Side-chain changes in a nanobody designed against Megavirus chilense ribonuclease H

The site on ribonuclease H from Megavirus chilense posed a problem of mixed chemistry. Its largely helical surface placed tyrosine rings among charged and small polar side chains, so a binder had to cover nonpolar area while compensating the polar groups that it removed from water.

Target sequence: MYKKTRKIDIENVIVFTDGSCVNNGRKHAVGGIGIHFPDRTLNDISRIFTKGCCTNQRTELYAILYAIKYVHSEIGLQNCILNIFTDSQYSINCITKWVPAWIKNNWRTKNNTAVANREFIEPIYRYYNKYNINFTHVDAHTGRDDYDSIANAKADYLATKATKKAISEKKIRMK

Starting nanobody: QVQLQESGGGLVQPGGSLRLSCAASGTISSDSPTGWYRQAPGKERELVASILEGDFTFYAESVEGRFTISRDNVKNTLYLQMNSLKPEDTAMYYCRDVKYNSWGQGTQVTVSS

All structures were computed, and every verdict on binding came from a prediction rather than a measurement. Residues were numbered sequentially along each chain, without an antibody numbering scheme. Mutations were always in the binder, and each variant was compared with the current lead, initially the starting nanobody.

S50D with E53Y, both in CDR2, was predicted to bind much more weakly. Binder S50 had hydrogen-bonded to target S73, while binder E53 had formed hydrogen bonds to target H72 and Y131 and a salt bridge to K130. The variant could not be placed reliably. Either a new charge at a close contact or the loss of the lysine's acidic partner could have been responsible.

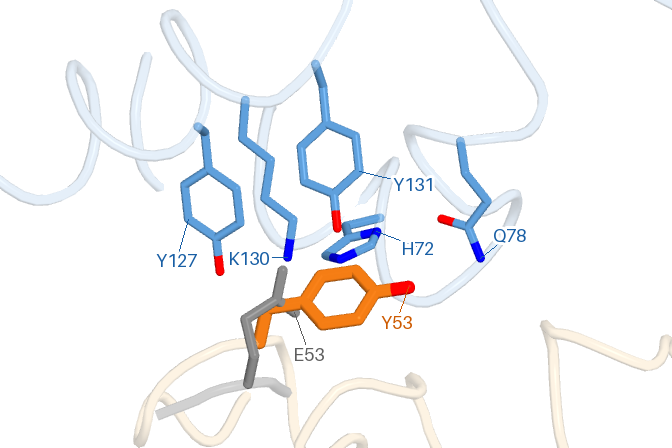
E53Y is overlaid on the earlier pose, with the old side chain gray, the new one orange, and target residues including H72, K130 and Y131 blue. Dashes in these pictures mark polar contacts in a single prediction; some don't hold up in repeat predictions, and the text doesn't count them.

Y59F in CDR2 with V98I in CDR3 was expected to enhance affinity, and this variant became the current lead. Position 59 lost its backbone hydrogen bond to target R47, whereas position 98, previously only grazing the surface, gained one to target Q78. Among other adjustments, binder E61 gained a salt bridge to target R47, and binder D31 lost one to target K130. The interface seemed to have settled differently, and neither mutation could be credited alone.

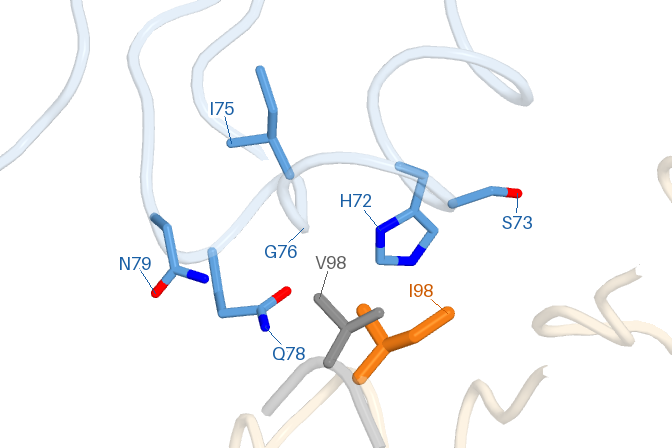
V98I is shown near target H72, S73, I75 and Q78.

L52S in CDR2 was expected to hurt binding severely. The leucine had rested against target K69 and H72, and with serine no dependable binding mode emerged. Serine probably offered too little nonpolar surface to cover the lysine's carbon chain and the histidine ring.

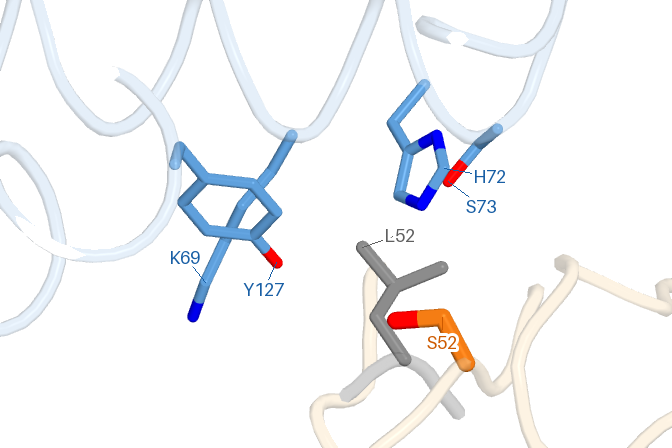
L52S is shown with target K69, H72, S73 and Y127.

Combining P33Y in CDR1 with K99L in CDR3 was expected to reduce affinity sharply. Binder P33 had lain against target H72, and the backbone of binder K99 had hydrogen-bonded to target Q78. The new complex was too uncertain to interpret. Tyrosine may have crowded the space occupied by the compact proline, although its effect was not isolated.

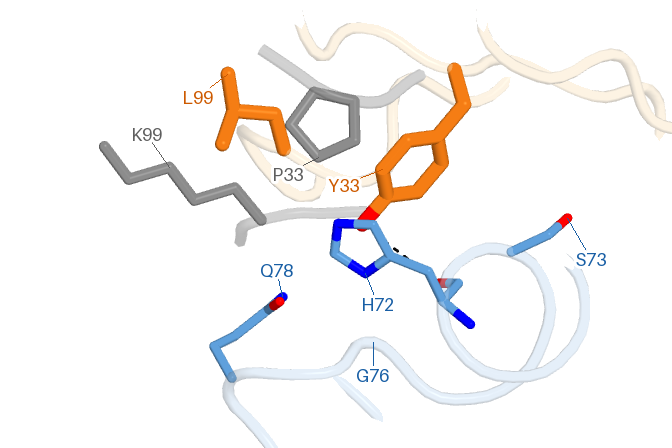
P33Y and K99L appear with target H72, S73, G76 and Q78.

With F58V in CDR2, the nanobody was predicted to bind far more weakly. Phenylalanine had spanned target Y66, K69 and Y70, but valine reached only K69, and the salt bridge from binder E61 to target R47 also disappeared. Hydrophobic character alone was apparently insufficient without a ring broad enough to meet the tyrosines.

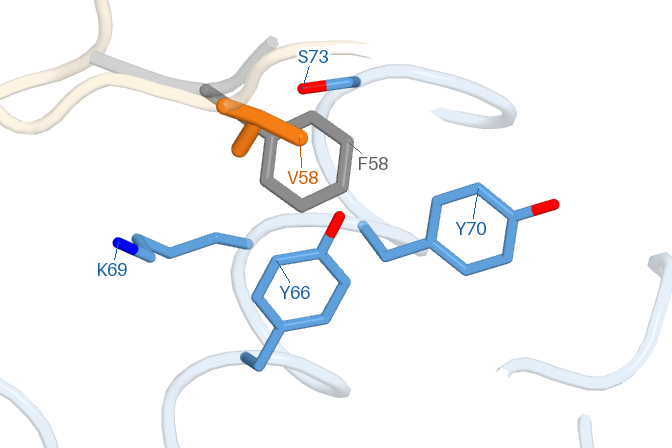
F58V is shown against target Y66, K69, Y70 and S73.

R96Q in CDR3 was expected to hurt greatly. Arginine had donated hydrogen bonds to the backbone of target S73 and E74, near the end of a helix, and the variant had no well-defined placement. Exposed carbonyls at a helix end often favor a positive partner, so the shorter, neutral glutamine plausibly lacked both reach and charge.

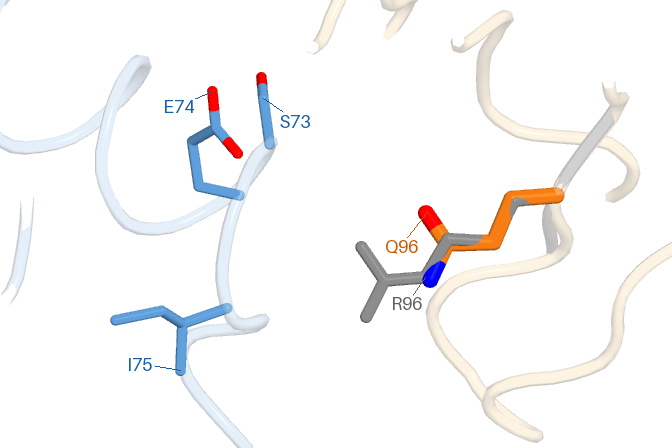
R96Q is overlaid on the earlier pose beside target S73, E74 and I75.

The variant carrying E53M in CDR2 and I98H in CDR3 was predicted to bind much more weakly. Binder E53 had engaged target H72, K130 and Y131, and the backbone of binder I98 had bonded to target Q78. No trustworthy arrangement replaced these contacts. Methionine could not reproduce the carboxylate's polar interactions, a likely cost, but the histidine may also have contributed.

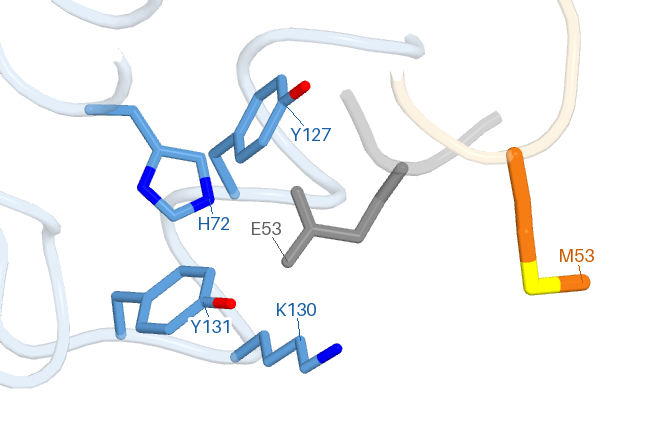
E53M is overlaid on the earlier pose near target H72, Y127, K130 and Y131.

F56T in CDR2 was expected to help and was carried into the current lead. Phenylalanine had contacted target P123, whereas threonine merely brushed target K69. No new interaction explained the gain, although a small polar residue may have suited the lysine's surroundings better than a bulky ring.

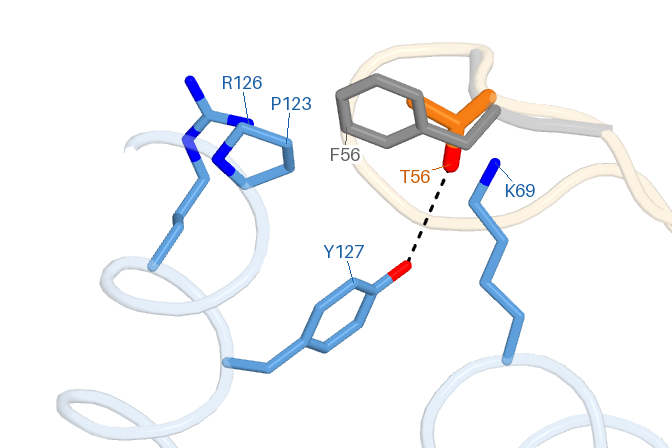
F56T is shown with target K69, P123, R126 and Y127.

I98T in CDR3 was expected to leave affinity about the same and was not retained. Isoleucine had touched target S73 and made a backbone hydrogen bond to Q78, while threonine bonded to the target's S73 backbone and leaned on I75. Binder Y37 also switched its hydrogen bond from target S73 to E74. These exchanges appeared to balance out.

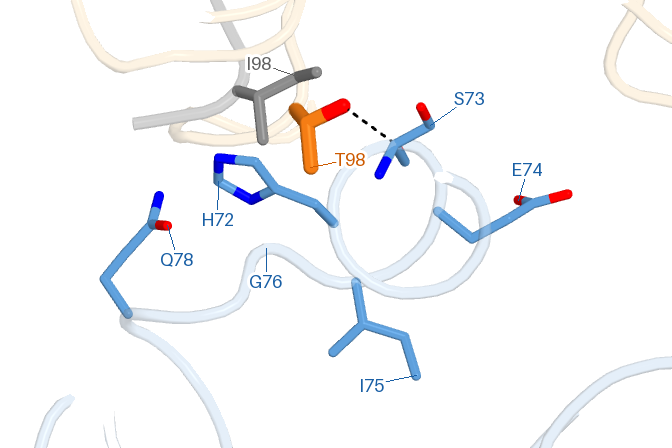
I98T appears beside target S73, E74, I75 and Q78.

A variant combining E53D and T56D in CDR2 with the reversion I98V was predicted to bind more tightly and became the current lead. Binder D53 preserved the polar contacts with target H72, K130 and Y131 while fitting against Y127 and Y131. Binder D56 formed a salt bridge to target K69, which threonine had only skimmed, and a hydrogen bond to Y127. Binder V98 gave up the backbone bond to target Q78. Elsewhere, binder D31 regained its salt bridge to target K130, and binder S50 lost its hydrogen bond to target S73. Better charge pairing was a plausible source of the gain, though the mutations were assessed together.

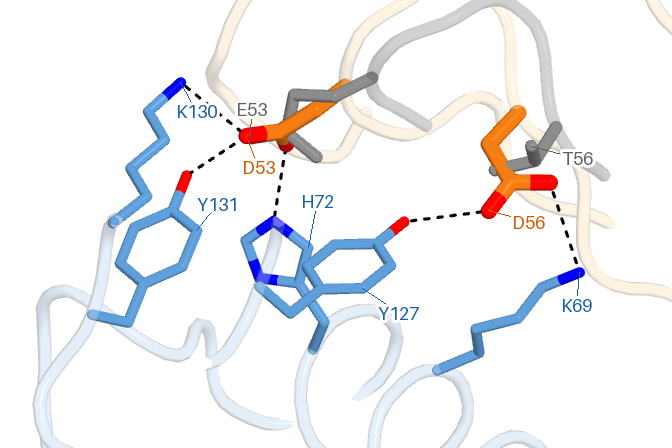
E53D and T56D are shown with target K69, H72, Y127, K130 and Y131.

D53N with F58P, both in CDR2, was expected to reduce affinity greatly. The nanobody shifted, leaving N53 without the aspartate's partners around target K130. Of the patch that phenylalanine had covered, proline only grazed target Y66, and binder L52 also lost its packing. Removing a charge, removing an aromatic ring and constraining the backbone could each have mattered.

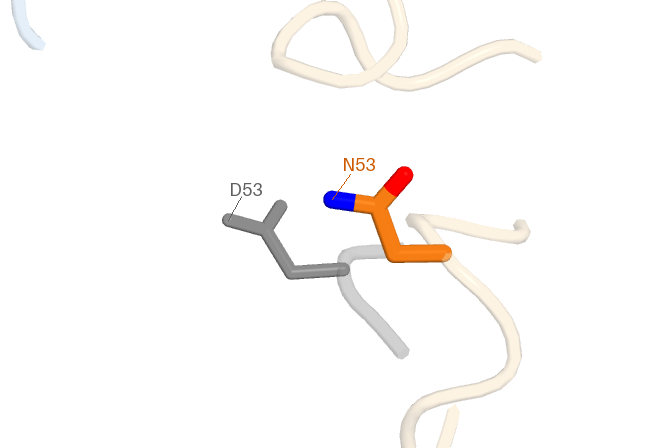
D53N is shown with the earlier binder overlaid on the new pose.

L52R in CDR2 was predicted to bind far more weakly. Leucine had covered target K69, H72 and S73, whereas arginine concentrated its packing and new hydrogen bonds on H72. Binder P33 lost contact with that histidine, and binder D31 lost its salt bridge to target K130. A long cation near the target's lysines probably disturbed more than its hydrogen bonds repaid.

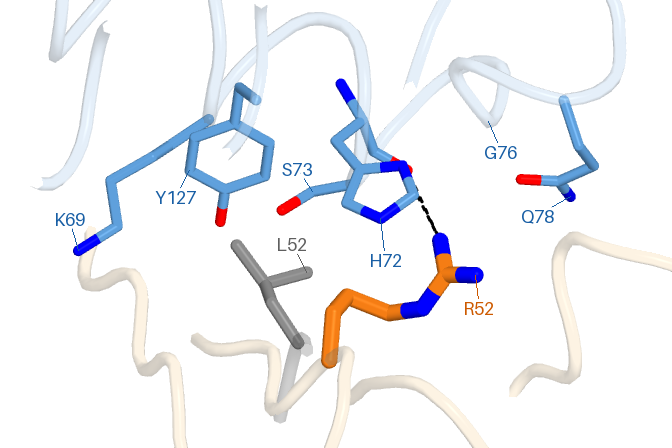
L52R appears among target K69, H72, S73 and Q78.

N101D in CDR3 was expected to make little difference, and the current lead was kept. Neither residue made a persistent contact with the target, suggesting that extra negative charge offered little without a partner.

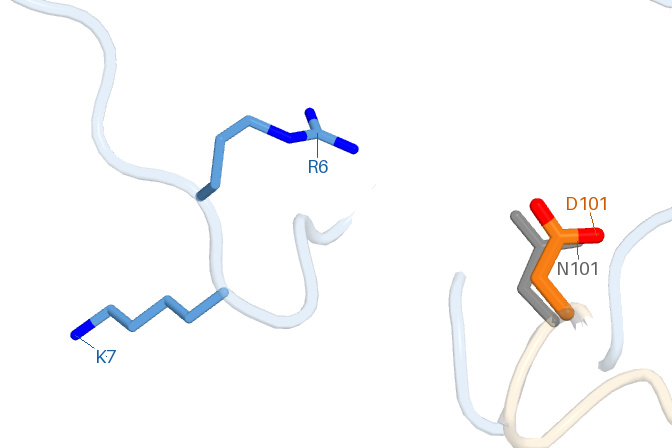
N101D is shown with target R6 and K7.

Together, D56E and F58R in CDR2 were expected to hurt markedly. Binder D56 had paired with target K69 and Y127, and binder F58 had covered target Y66, K69, Y70 and S73. The variant's position was unresolved. Since glutamate preserved the charge, replacing the ring with a cation beside a lysine seemed the likelier cause, but the longer acid was not tested alone.

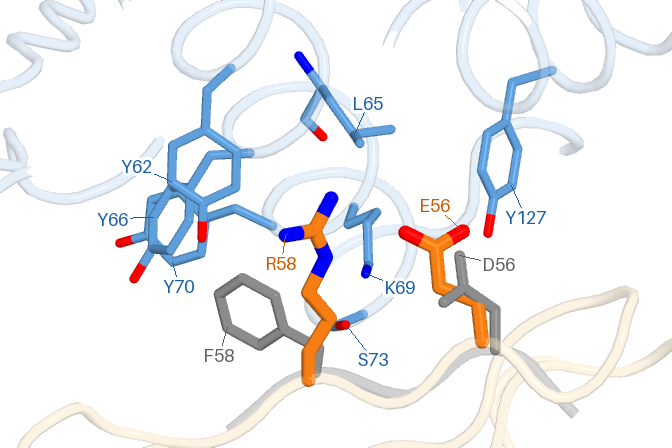
D56E and F58R are overlaid on the earlier pose near target Y66, K69, Y70 and Y127.

D56F, which restored the starting residue at this CDR2 position, was expected to reduce affinity steeply. The ring lay against target Y66 and K69, but the salt bridge to K69 and the hydrogen bond to Y127 were gone. Binder D53 also lost its hydrogen bond to target H72. Alongside F56T, this suggested that the position favored compact polar chemistry over aromatic packing.

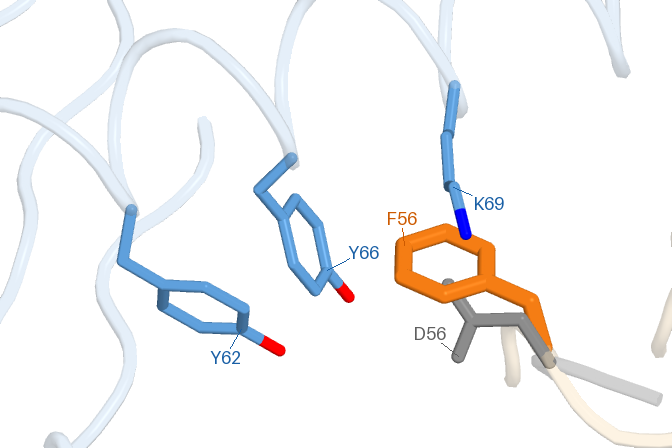
D56F is shown near target Y62, Y66 and K69, with the earlier binder overlaid on the new pose.

With F59P in CDR2 and N101L in CDR3, the nanobody was predicted to bind much more weakly. Binder F59 had only lightly touched target R47 and Y66, and binder N101 had no lasting partner, so lost contacts did not explain why no credible complex emerged. Proline may have distorted the backbone next to binder F58.

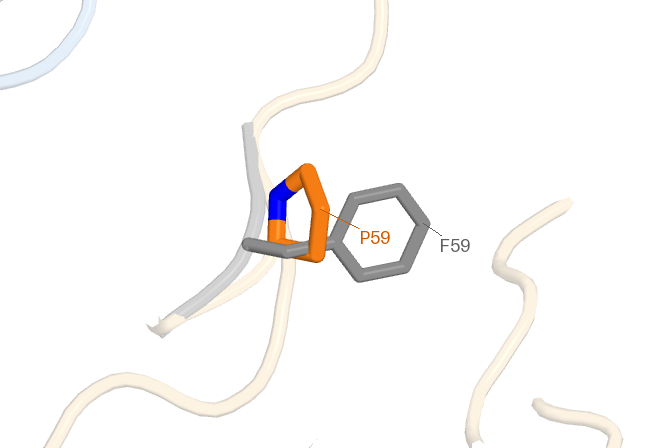
F59P is overlaid on the earlier pose.

D56Q in CDR2, combined with R96F and N101D in CDR3, was expected to hurt severely. Binder D56 had engaged target K69 and Y127, and binder R96 had bonded to the backbone of target E74. The variant could not be positioned with confidence. Because N101D alone had changed little, the mutations at 56 and 96 were the more probable causes.

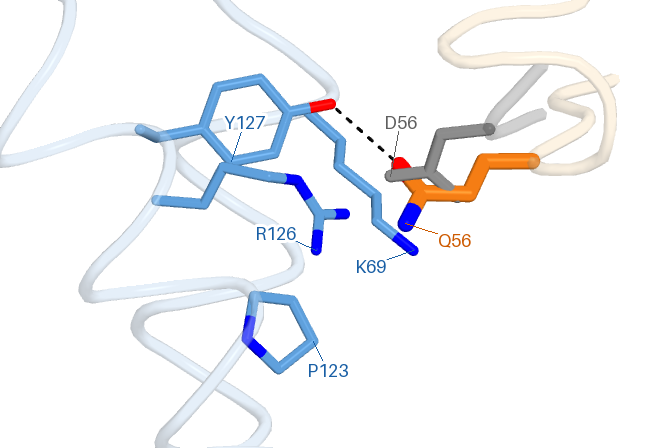
D56Q is shown with target K69, P123, R126 and Y127.

F58A in CDR2 was predicted to bind far more weakly. Of the ring's contacts with target Y66, K69, Y70 and S73, alanine kept only Y70. The nanobody moved, bringing binder L52 onto target Y66 and Y70 while binder D31 and P33 lost their respective contacts with target K130 and H72. As with valine, a smaller side chain seemed unable to replace the ring.

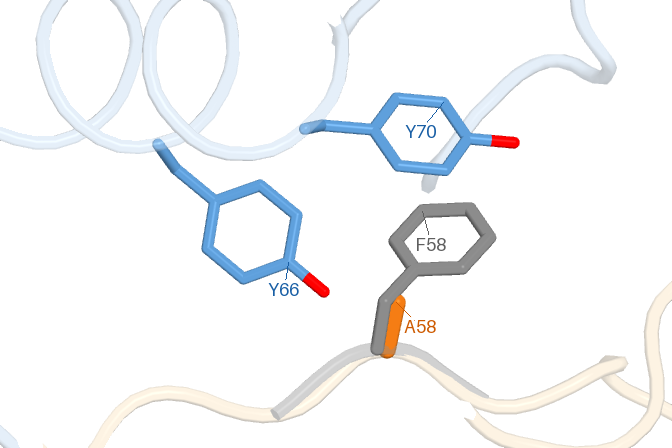
F58A is shown near target Y66 and Y70, with the earlier binder overlaid on the new pose.

The best design overall was the lead obtained with E53D, T56D and I98V, which was predicted to bind far more tightly than the starting nanobody, with a confidently modelled interface. Its net changes were E53D, F56D and Y59F, since position 98 had returned to valine.

Final sequence: QVQLQESGGGLVQPGGSLRLSCAASGTISSDSPTGWYRQAPGKERELVASILDGDDTFFAESVEGRFTISRDNVKNTLYLQMNSLKPEDTAMYYCRDVKYNSWGQGTQVTVSS

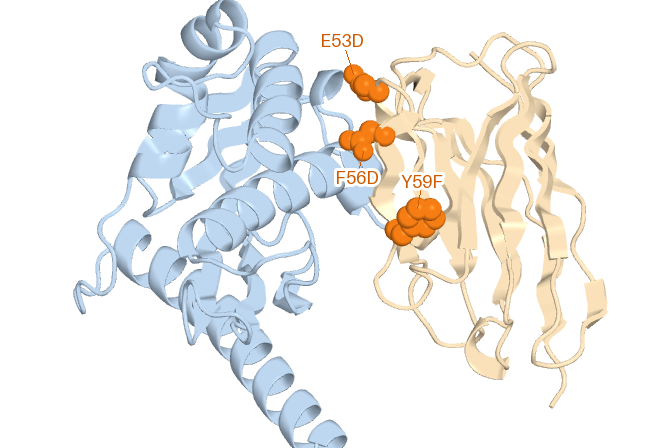
The final complex shows the target in pale blue and the binder in pale orange, with the side chains from E53D, F56D and Y59F as orange spheres.

The predictions favored an interface centered on CDR2, with nonpolar packing flanked by short acids. Binder position 58 called for an aromatic ring across target Y66, K69 and Y70, and position 52 for a leucine-like side chain against target K69 and H72. Aspartate suited binder position 56, facing target K69 and Y127. An acid also appeared to suit binder position 53, facing target H72, K130 and Y131, although that position was never changed alone.

Around this center, the predictions favored arginine at binder position 96 to meet the target backbone at E74. Binder D31, P33 and the framework residues Y37, L47, E61 and E64 supplied supporting contacts whose individual worth was untested, while positions 98 and 101 tolerated modest changes. The changes to avoid, by these predictions, were shrinking F58, making L52 small and polar or positively charged, returning a bulky ring to position 56 and neutralizing R96.